# Fitting a minibinder to a PPOX class F420-dependent oxidoreductase

This site, on a PPOX class F420-dependent oxidoreductase from Actinomycetes, puts aromatic and aliphatic side chains beside charged groups and exposed backbone. A binder has to cover the greasy parts without stranding polar groups away from water. The structures and outcomes here are computed rather than measured, so read every binding effect as a prediction.

Target: MTATTDEELERLGAATYVSLTTFRRDGRAVATPVWASREADALWVWTEAGSGKVKRLHHDSRVLLAPCDARGRLQGAHVEGTARVSSAPEDLERVTRLHAAKYRLAFHAWRTLGRLVRGLPEYVAVEITLP

Starting binder, 83 residues: SEEDRKLQKKLANDLVPFYYNTHMREGYSKKESLDAFAKQIKGLKGKIKYLKKEGSPKDAPPIFMDELQLLFFQKLYEIVSKE

Here is the predicted structure of the unmutated complex.
Amino acid sequence: MTATTDEELERLGAATYVSLTTFRRDGRAVATPVWASREADALWVWTEAGSGKVKRLHHDSRVLLAPCDARGRLQGAHVEGTARVSSAPEDLERVTRLHAAKYRLAFHAWRTLGRLVRGLPEYVAVEITLP
Amino acid sequence: SEEDRKLQKKLANDLVPFYYNTHMREGYSKKESLDAFAKQIKGLKGKIKYLKKEGSPKDAPPIFMDELQLLFFQKLYEIVSKE
């Protein structure tokens, strides 16, 4: 891993929210704020399996990442990455452990909210690596 | 407690715009969302009223979380209804 890649991972992992850009089949970009946690050479995202971003990632694994606020307003430069979607139990354990450590009570509160709107959503892990 | 309410307010203020921008922009119907939020608000108000009347358990995470969730849905309802 290069020093520039390490610096970008540190910058993104330190941000409370990260703008995650995924792409539609027609090439249009869709950006949403996500929680992201760094471990080693990757960023880990935890999101609903049925979300638009996951559907898009199954089609196109390219992503753009930038720090942002809770509304998705950018606070830094974009970097390119590649996403791997996983429902493996060990990947889900990893991302939930990392998010619990980083986001603490907010993470616990978040886990209960989706339950109340649309039932018990399934979640996936998204591992993002930078070039 | 007053400290609990301050924390609930801070968390809701952070979580509401985050939830809105990560979930509501991905094709949820405004009407269906508002109906669901209103149902949750009514249910949570009733649950909180019942729990307070019967006395809080010493382990009170459910009441803290119920109050946070109520505040969350009230704020989310306000934002979505203005859109």

Each mutant is built on, and compared with, the best design so far, called the template. All swaps are in the binder.

## Helix 1 and the following loop

Under F18I, predicted affinity drops sharply. The binder's F18 sits on helix 1 against target Y17, P33, V34, W35 and W110. Isoleucine probably cannot replace that broad ring, though the mutant has no reliable bound model to inspect.

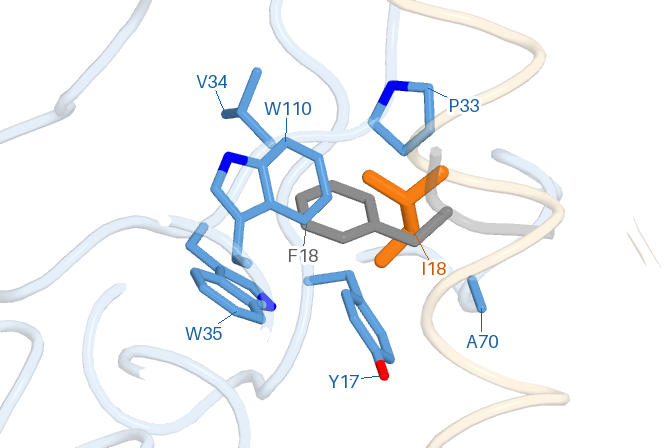
F18I, with the old side chain gray, the new one orange, and target residues including Y17, W35 and W110 blue. The close-ups each come from a single predicted structure, whose polar contacts are dashed; the text goes by what most predictions agree on, which may be fewer bonds.

L15W seems to hurt predicted binding. The helix 1 leucine touches target W35 and W110, whereas tryptophan lies against A106 and A109, and binder L7 and L11 each lose a contact. The larger ring may not fit where leucine does.

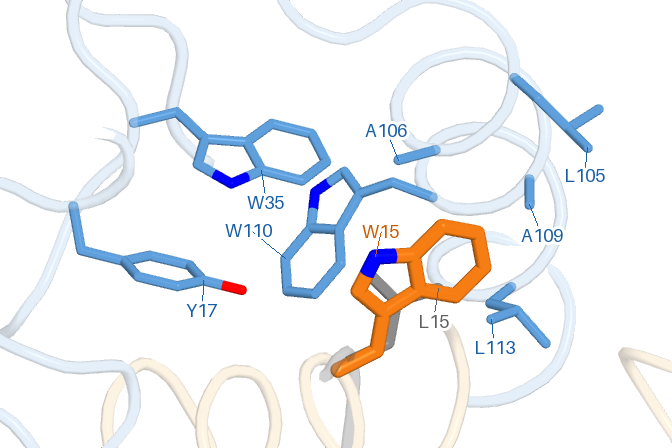
L15W near target W35, A106, A109 and W110.

Once F18Y and E26A are in the sequence, expected affinity is much lower. The binder's loop residue E26 normally forms salt bridges with target K53 and R56 and a hydrogen bond to the G52 backbone. This mutant removes that carboxylate and adds a hydroxyl to the ring at 18. It yields no trustworthy pose, and the two effects cannot be separated.

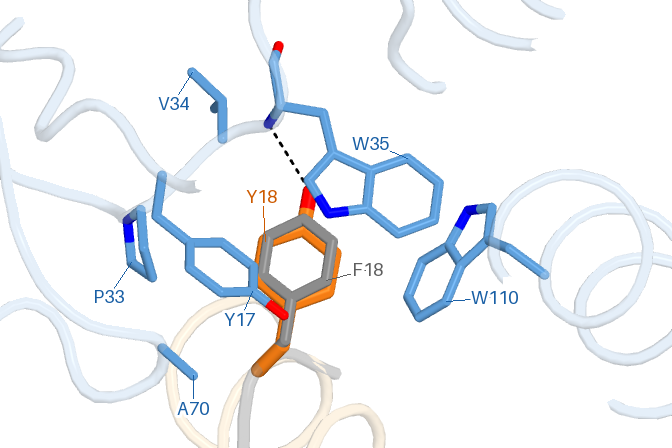
F18Y among target Y17, P33, W35 and W110.

The modelled interface after F18W is plausibly less stable. Its placement is uncertain too, but the penalty is milder than for isoleucine, suggesting that an oversized aromatic partly substitutes for phenylalanine.

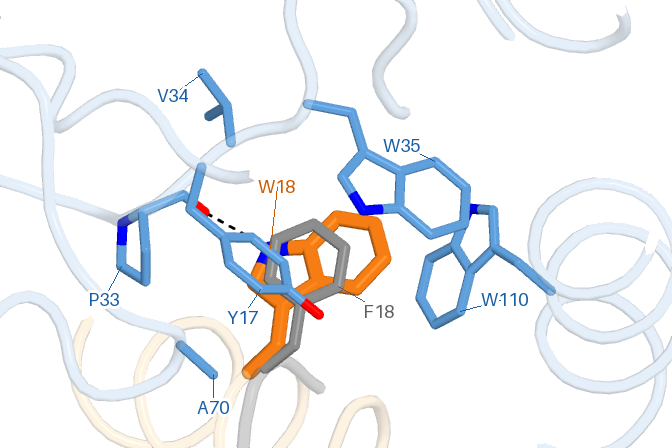
F18W beside target Y17, V34, W35 and W110.

The E26V variant shows about the same predicted binding. Valine gives up the salt bridges and backbone hydrogen bond, while binder R25 gains a hydrogen bond to the backbone of target A31. That may compensate, or the salt bridges may be worth little in water. The starting design remains the template.

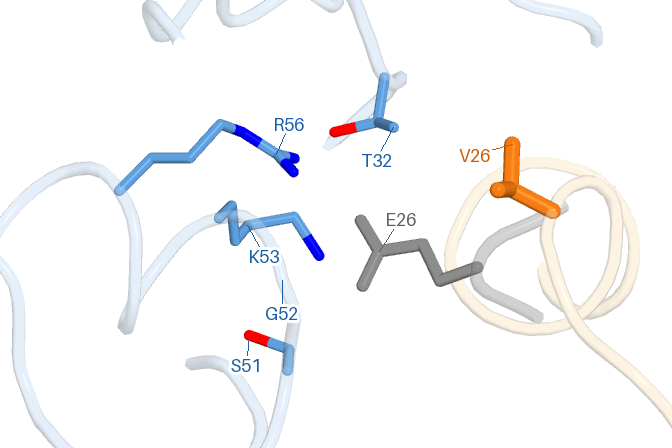
E26V near target G52, K53 and R56.

## The contact faces of helices 3 and 1

Under Q69Y, the interface is predicted to become much stronger. On helix 3, glutamine hydrogen-bonds to target T112 and touches L113 and L116. Tyrosine keeps all of this and adds packing against target A109 and T112, so its ring probably covers the hydrophobic helix better while still offering a polar partner. Binder T22 also gains a backbone hydrogen bond to target K53. This mutant becomes the template.

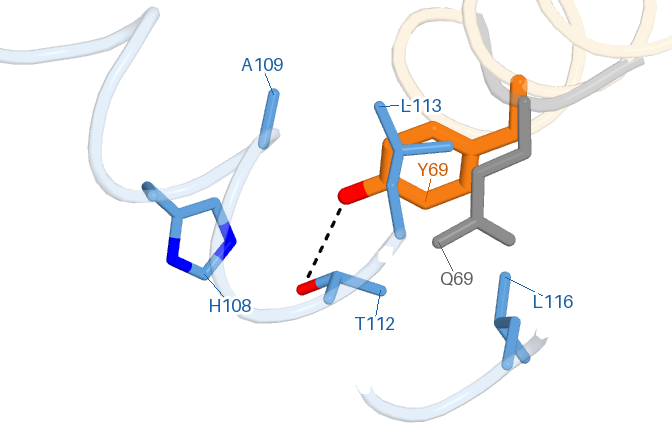
Q69Y against target A109, T112, L113 and L116.

With F18G and F72V together, computed affinity falls steeply. Glycine only grazes target Y17, A70 and W110, while valine on helix 3 keeps the phenylalanine's contact with target L113. The hole at 18 is the likelier cause, although this pair alone cannot establish that.

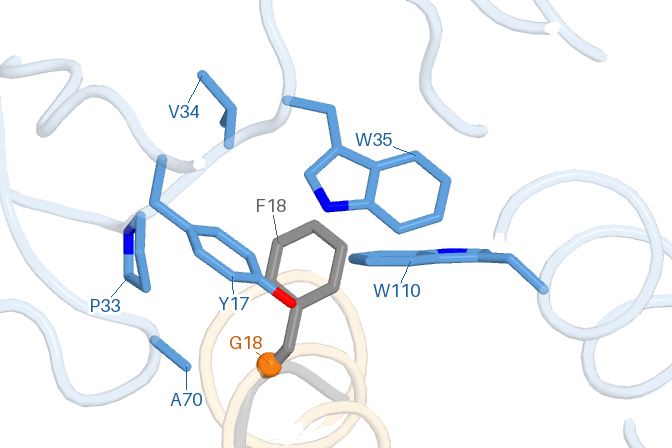
F18G with target Y17, A70 and W110.

Y69W appears to hurt binding in the prediction. Tryptophan still hydrogen-bonds to target T112 but no longer packs against it, and binder F37 and M65 lose their contacts with target V117 and L105, respectively. The bulkier ring may shift how the helices sit.

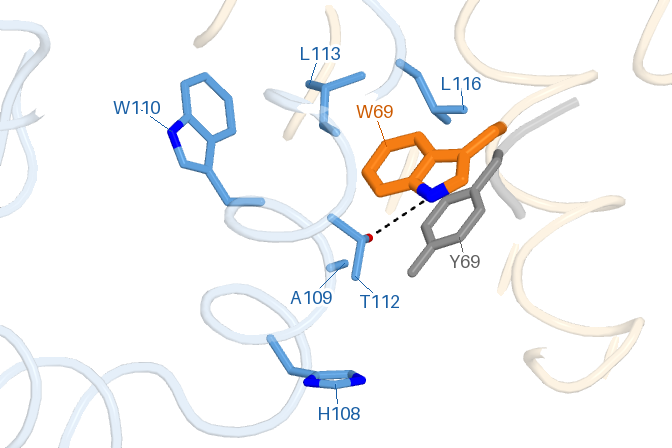
Y69W beside target A109, T112, L113 and L116.

With L15I in place, expected affinity is lower. The side chain trades target W35 and W110 for A106, and binder E26 loses contacts with target G52 and K53. As with tryptophan, hydrophobicity alone seems insufficient: isoleucine matches leucine in size but branches closer to the backbone.

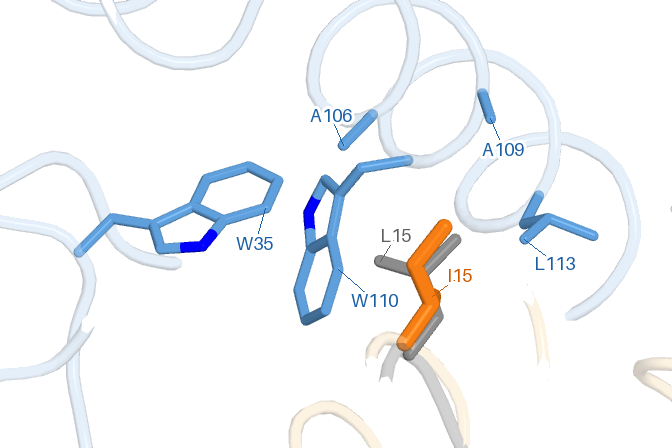
L15I near target W35, A106 and W110.

After F72I, the modelled interface is plausibly as stable as before. Either side chain reaches target L113, so a ring appears unnecessary here. The swap is not carried forward.

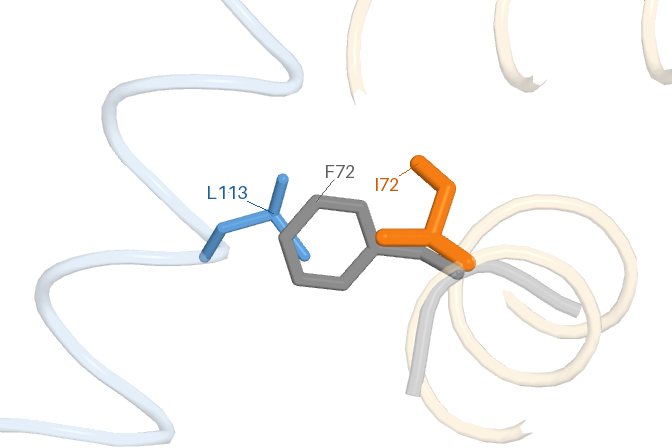
F72I next to target L113.

The variant with P17A and F72V shows improved predicted binding. Alanine keeps the contacts with target A70 and R71, valine keeps target L113, and binder L15 moves from target W35 to L113. The contacts hardly explain the gain. Replacing proline may give helix 1 more regular backbone hydrogen bonding, but neither swap is tested alone. Both join the template.

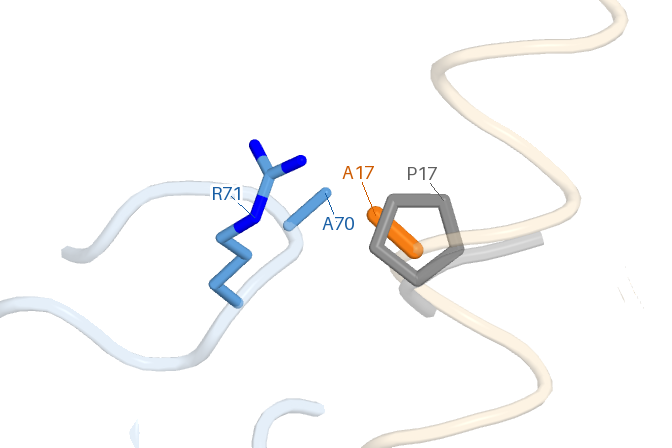
P17A beside target A70 and R71.

## Polar positions on helices 1 and 2

Under N21D, the interface is expected to become much weaker. The helix 1 asparagine rests against target P33 and R71. Aspartate keeps only P33, and neighbouring binder T22 loses its hydrogen bonds to target K53. An acid near arginine looks attractive, but no salt bridge appears, so the charge may shed water without compensation.

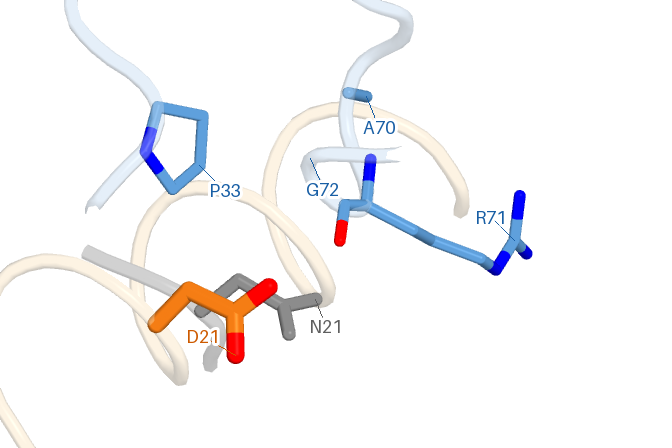
N21D near target P33 and R71.

Q40M sends predicted affinity far down. The helix 2 glutamine both touches target L116 and hydrogen-bonds to its backbone, whereas methionine can only pack. Binder Y28 also loses target E48 and R118, and binder F37 loses target V117.

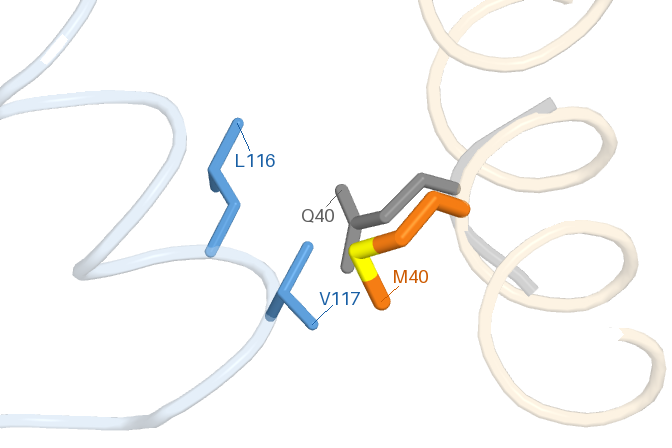
Q40M with target L116 and V117.

Q40R seems to hurt modelled binding badly. Arginine retains both interactions with target L116, so that hydrogen bond alone cannot explain the preference for glutamine. Both swaps at 40 break the hydrogen bond from binder Y28 to target E48, hinting that glutamine's size and neutral amide suit the surrounding geometry.

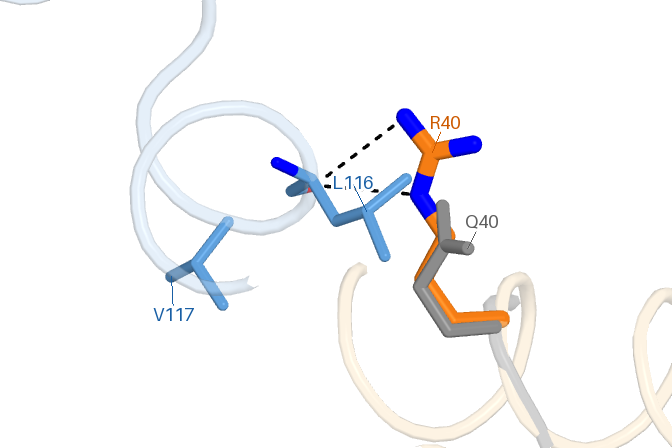
Q40R with target L116 and V117.

## Nonpolar positions on helices 1 and 3

Once F18V is in the sequence, predicted affinity is far lower. Valine reaches target Y17 and W110 but loses P33, V34 and W35. Binder T22 also loses its hydrogen bonds to the target's P33 backbone and K53, suggesting that the ring helps position the next helical turn.

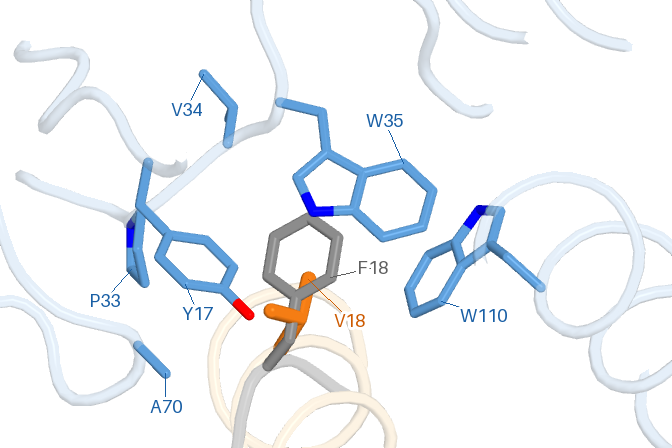
F18V among target Y17, P33, V34, W35 and W110.

The modelled interface after F18I, now on the current template, is plausibly far less stable. Isoleucine retains target P33 as well as Y17 and W110, yet misses V34 and W35, and the same binder T22 bonds disappear. One more carbon than valine apparently cannot stand in for a flat ring.

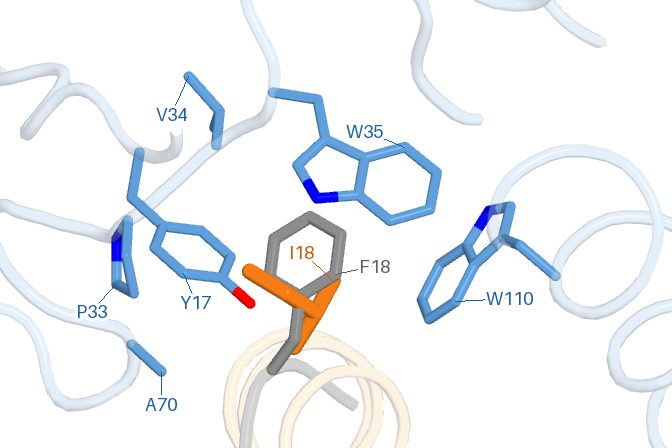
F18I among target Y17, P33, V34, W35 and W110.

The variant carrying L11R and L15R shows greatly reduced computed binding. These helix 1 leucines cover target L105 and L113, respectively. Binder R11 finds no lasting partner and R15 only brushes target A106. Charged groups probably suit this greasy patch poorly, though each swap's share is unknown.

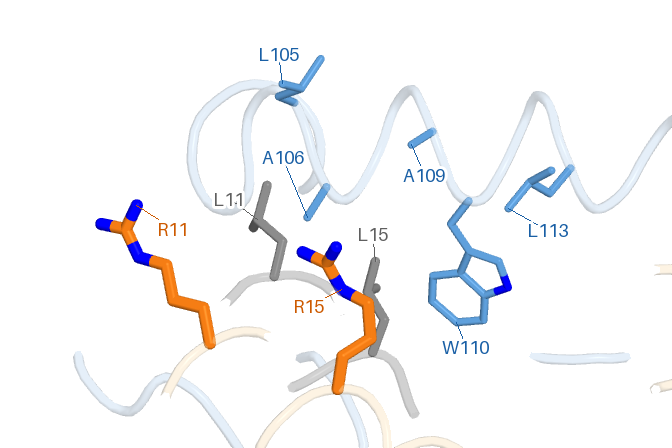
L11R and L15R near target L105, A106 and L113.

Under P61F, the interface is predicted to become stronger. The helix 3 proline has no consistent target contact, while phenylalanine reaches target L105. Binder Y19 and H23 pick up target R118 as binder Y28 lets go of it and of target E48. Extra hydrophobic coverage is a reasonable explanation, and removing proline may also affect the helix. The swap is kept.

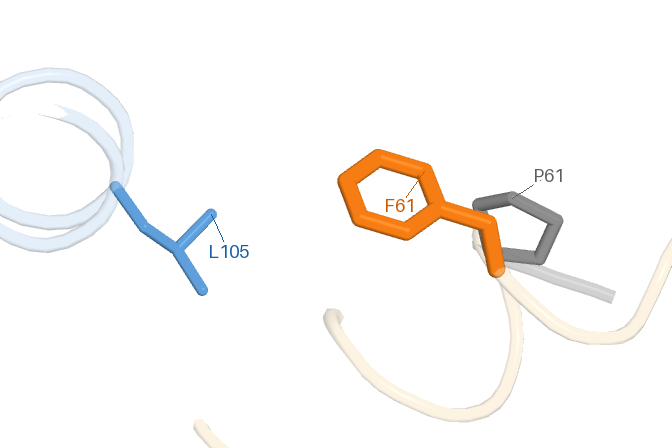
P61F beside target L105.

## The whole interface

The best design combines P17A, P61F, Q69Y and F72V. It is predicted to bind far better than the start, with a confidently modelled interface.

Final sequence: SEEDRKLQKKLANDLVAFYYNTHMREGYSKKESLDAFAKQIKGLKGKIKYLKKEGSPKDAFPIFMDELYLLVFQKLYEIVSKE

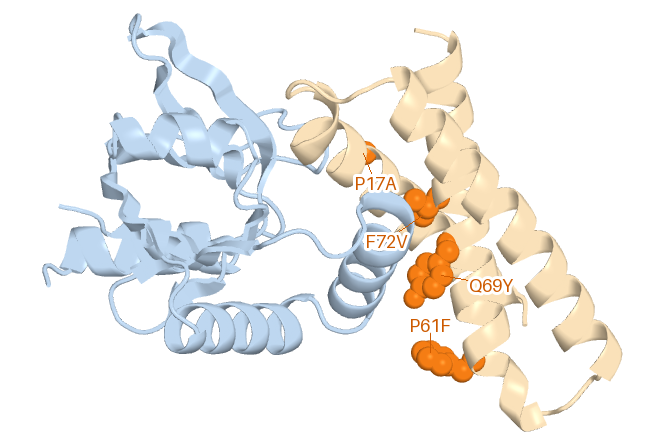
The final complex, with the target pale blue, the binder pale orange and side chains that differ from the start as orange spheres.

The predictions favor phenylalanine at binder position 18, facing target Y17, W35 and W110, with leucine at 15 and probably a nonpolar residue at 11. Along the target helix from L105 to L116, they favor binder F61 for packing and Y69 for packing plus a hydrogen bond. Position 72 tolerates smaller hydrophobic residues, and alanine at 17 is favored in combination with valine there.

Among the binder's polar positions, the models prefer the neutral amides N21 and Q40, while the E26 salt bridges look dispensable in the starting design. They argue against shrinking or enlarging F18, tryptophan at 15 or 69, isoleucine at 15, aspartate at 21, methionine or arginine at 40, and paired arginines at 11 and 15.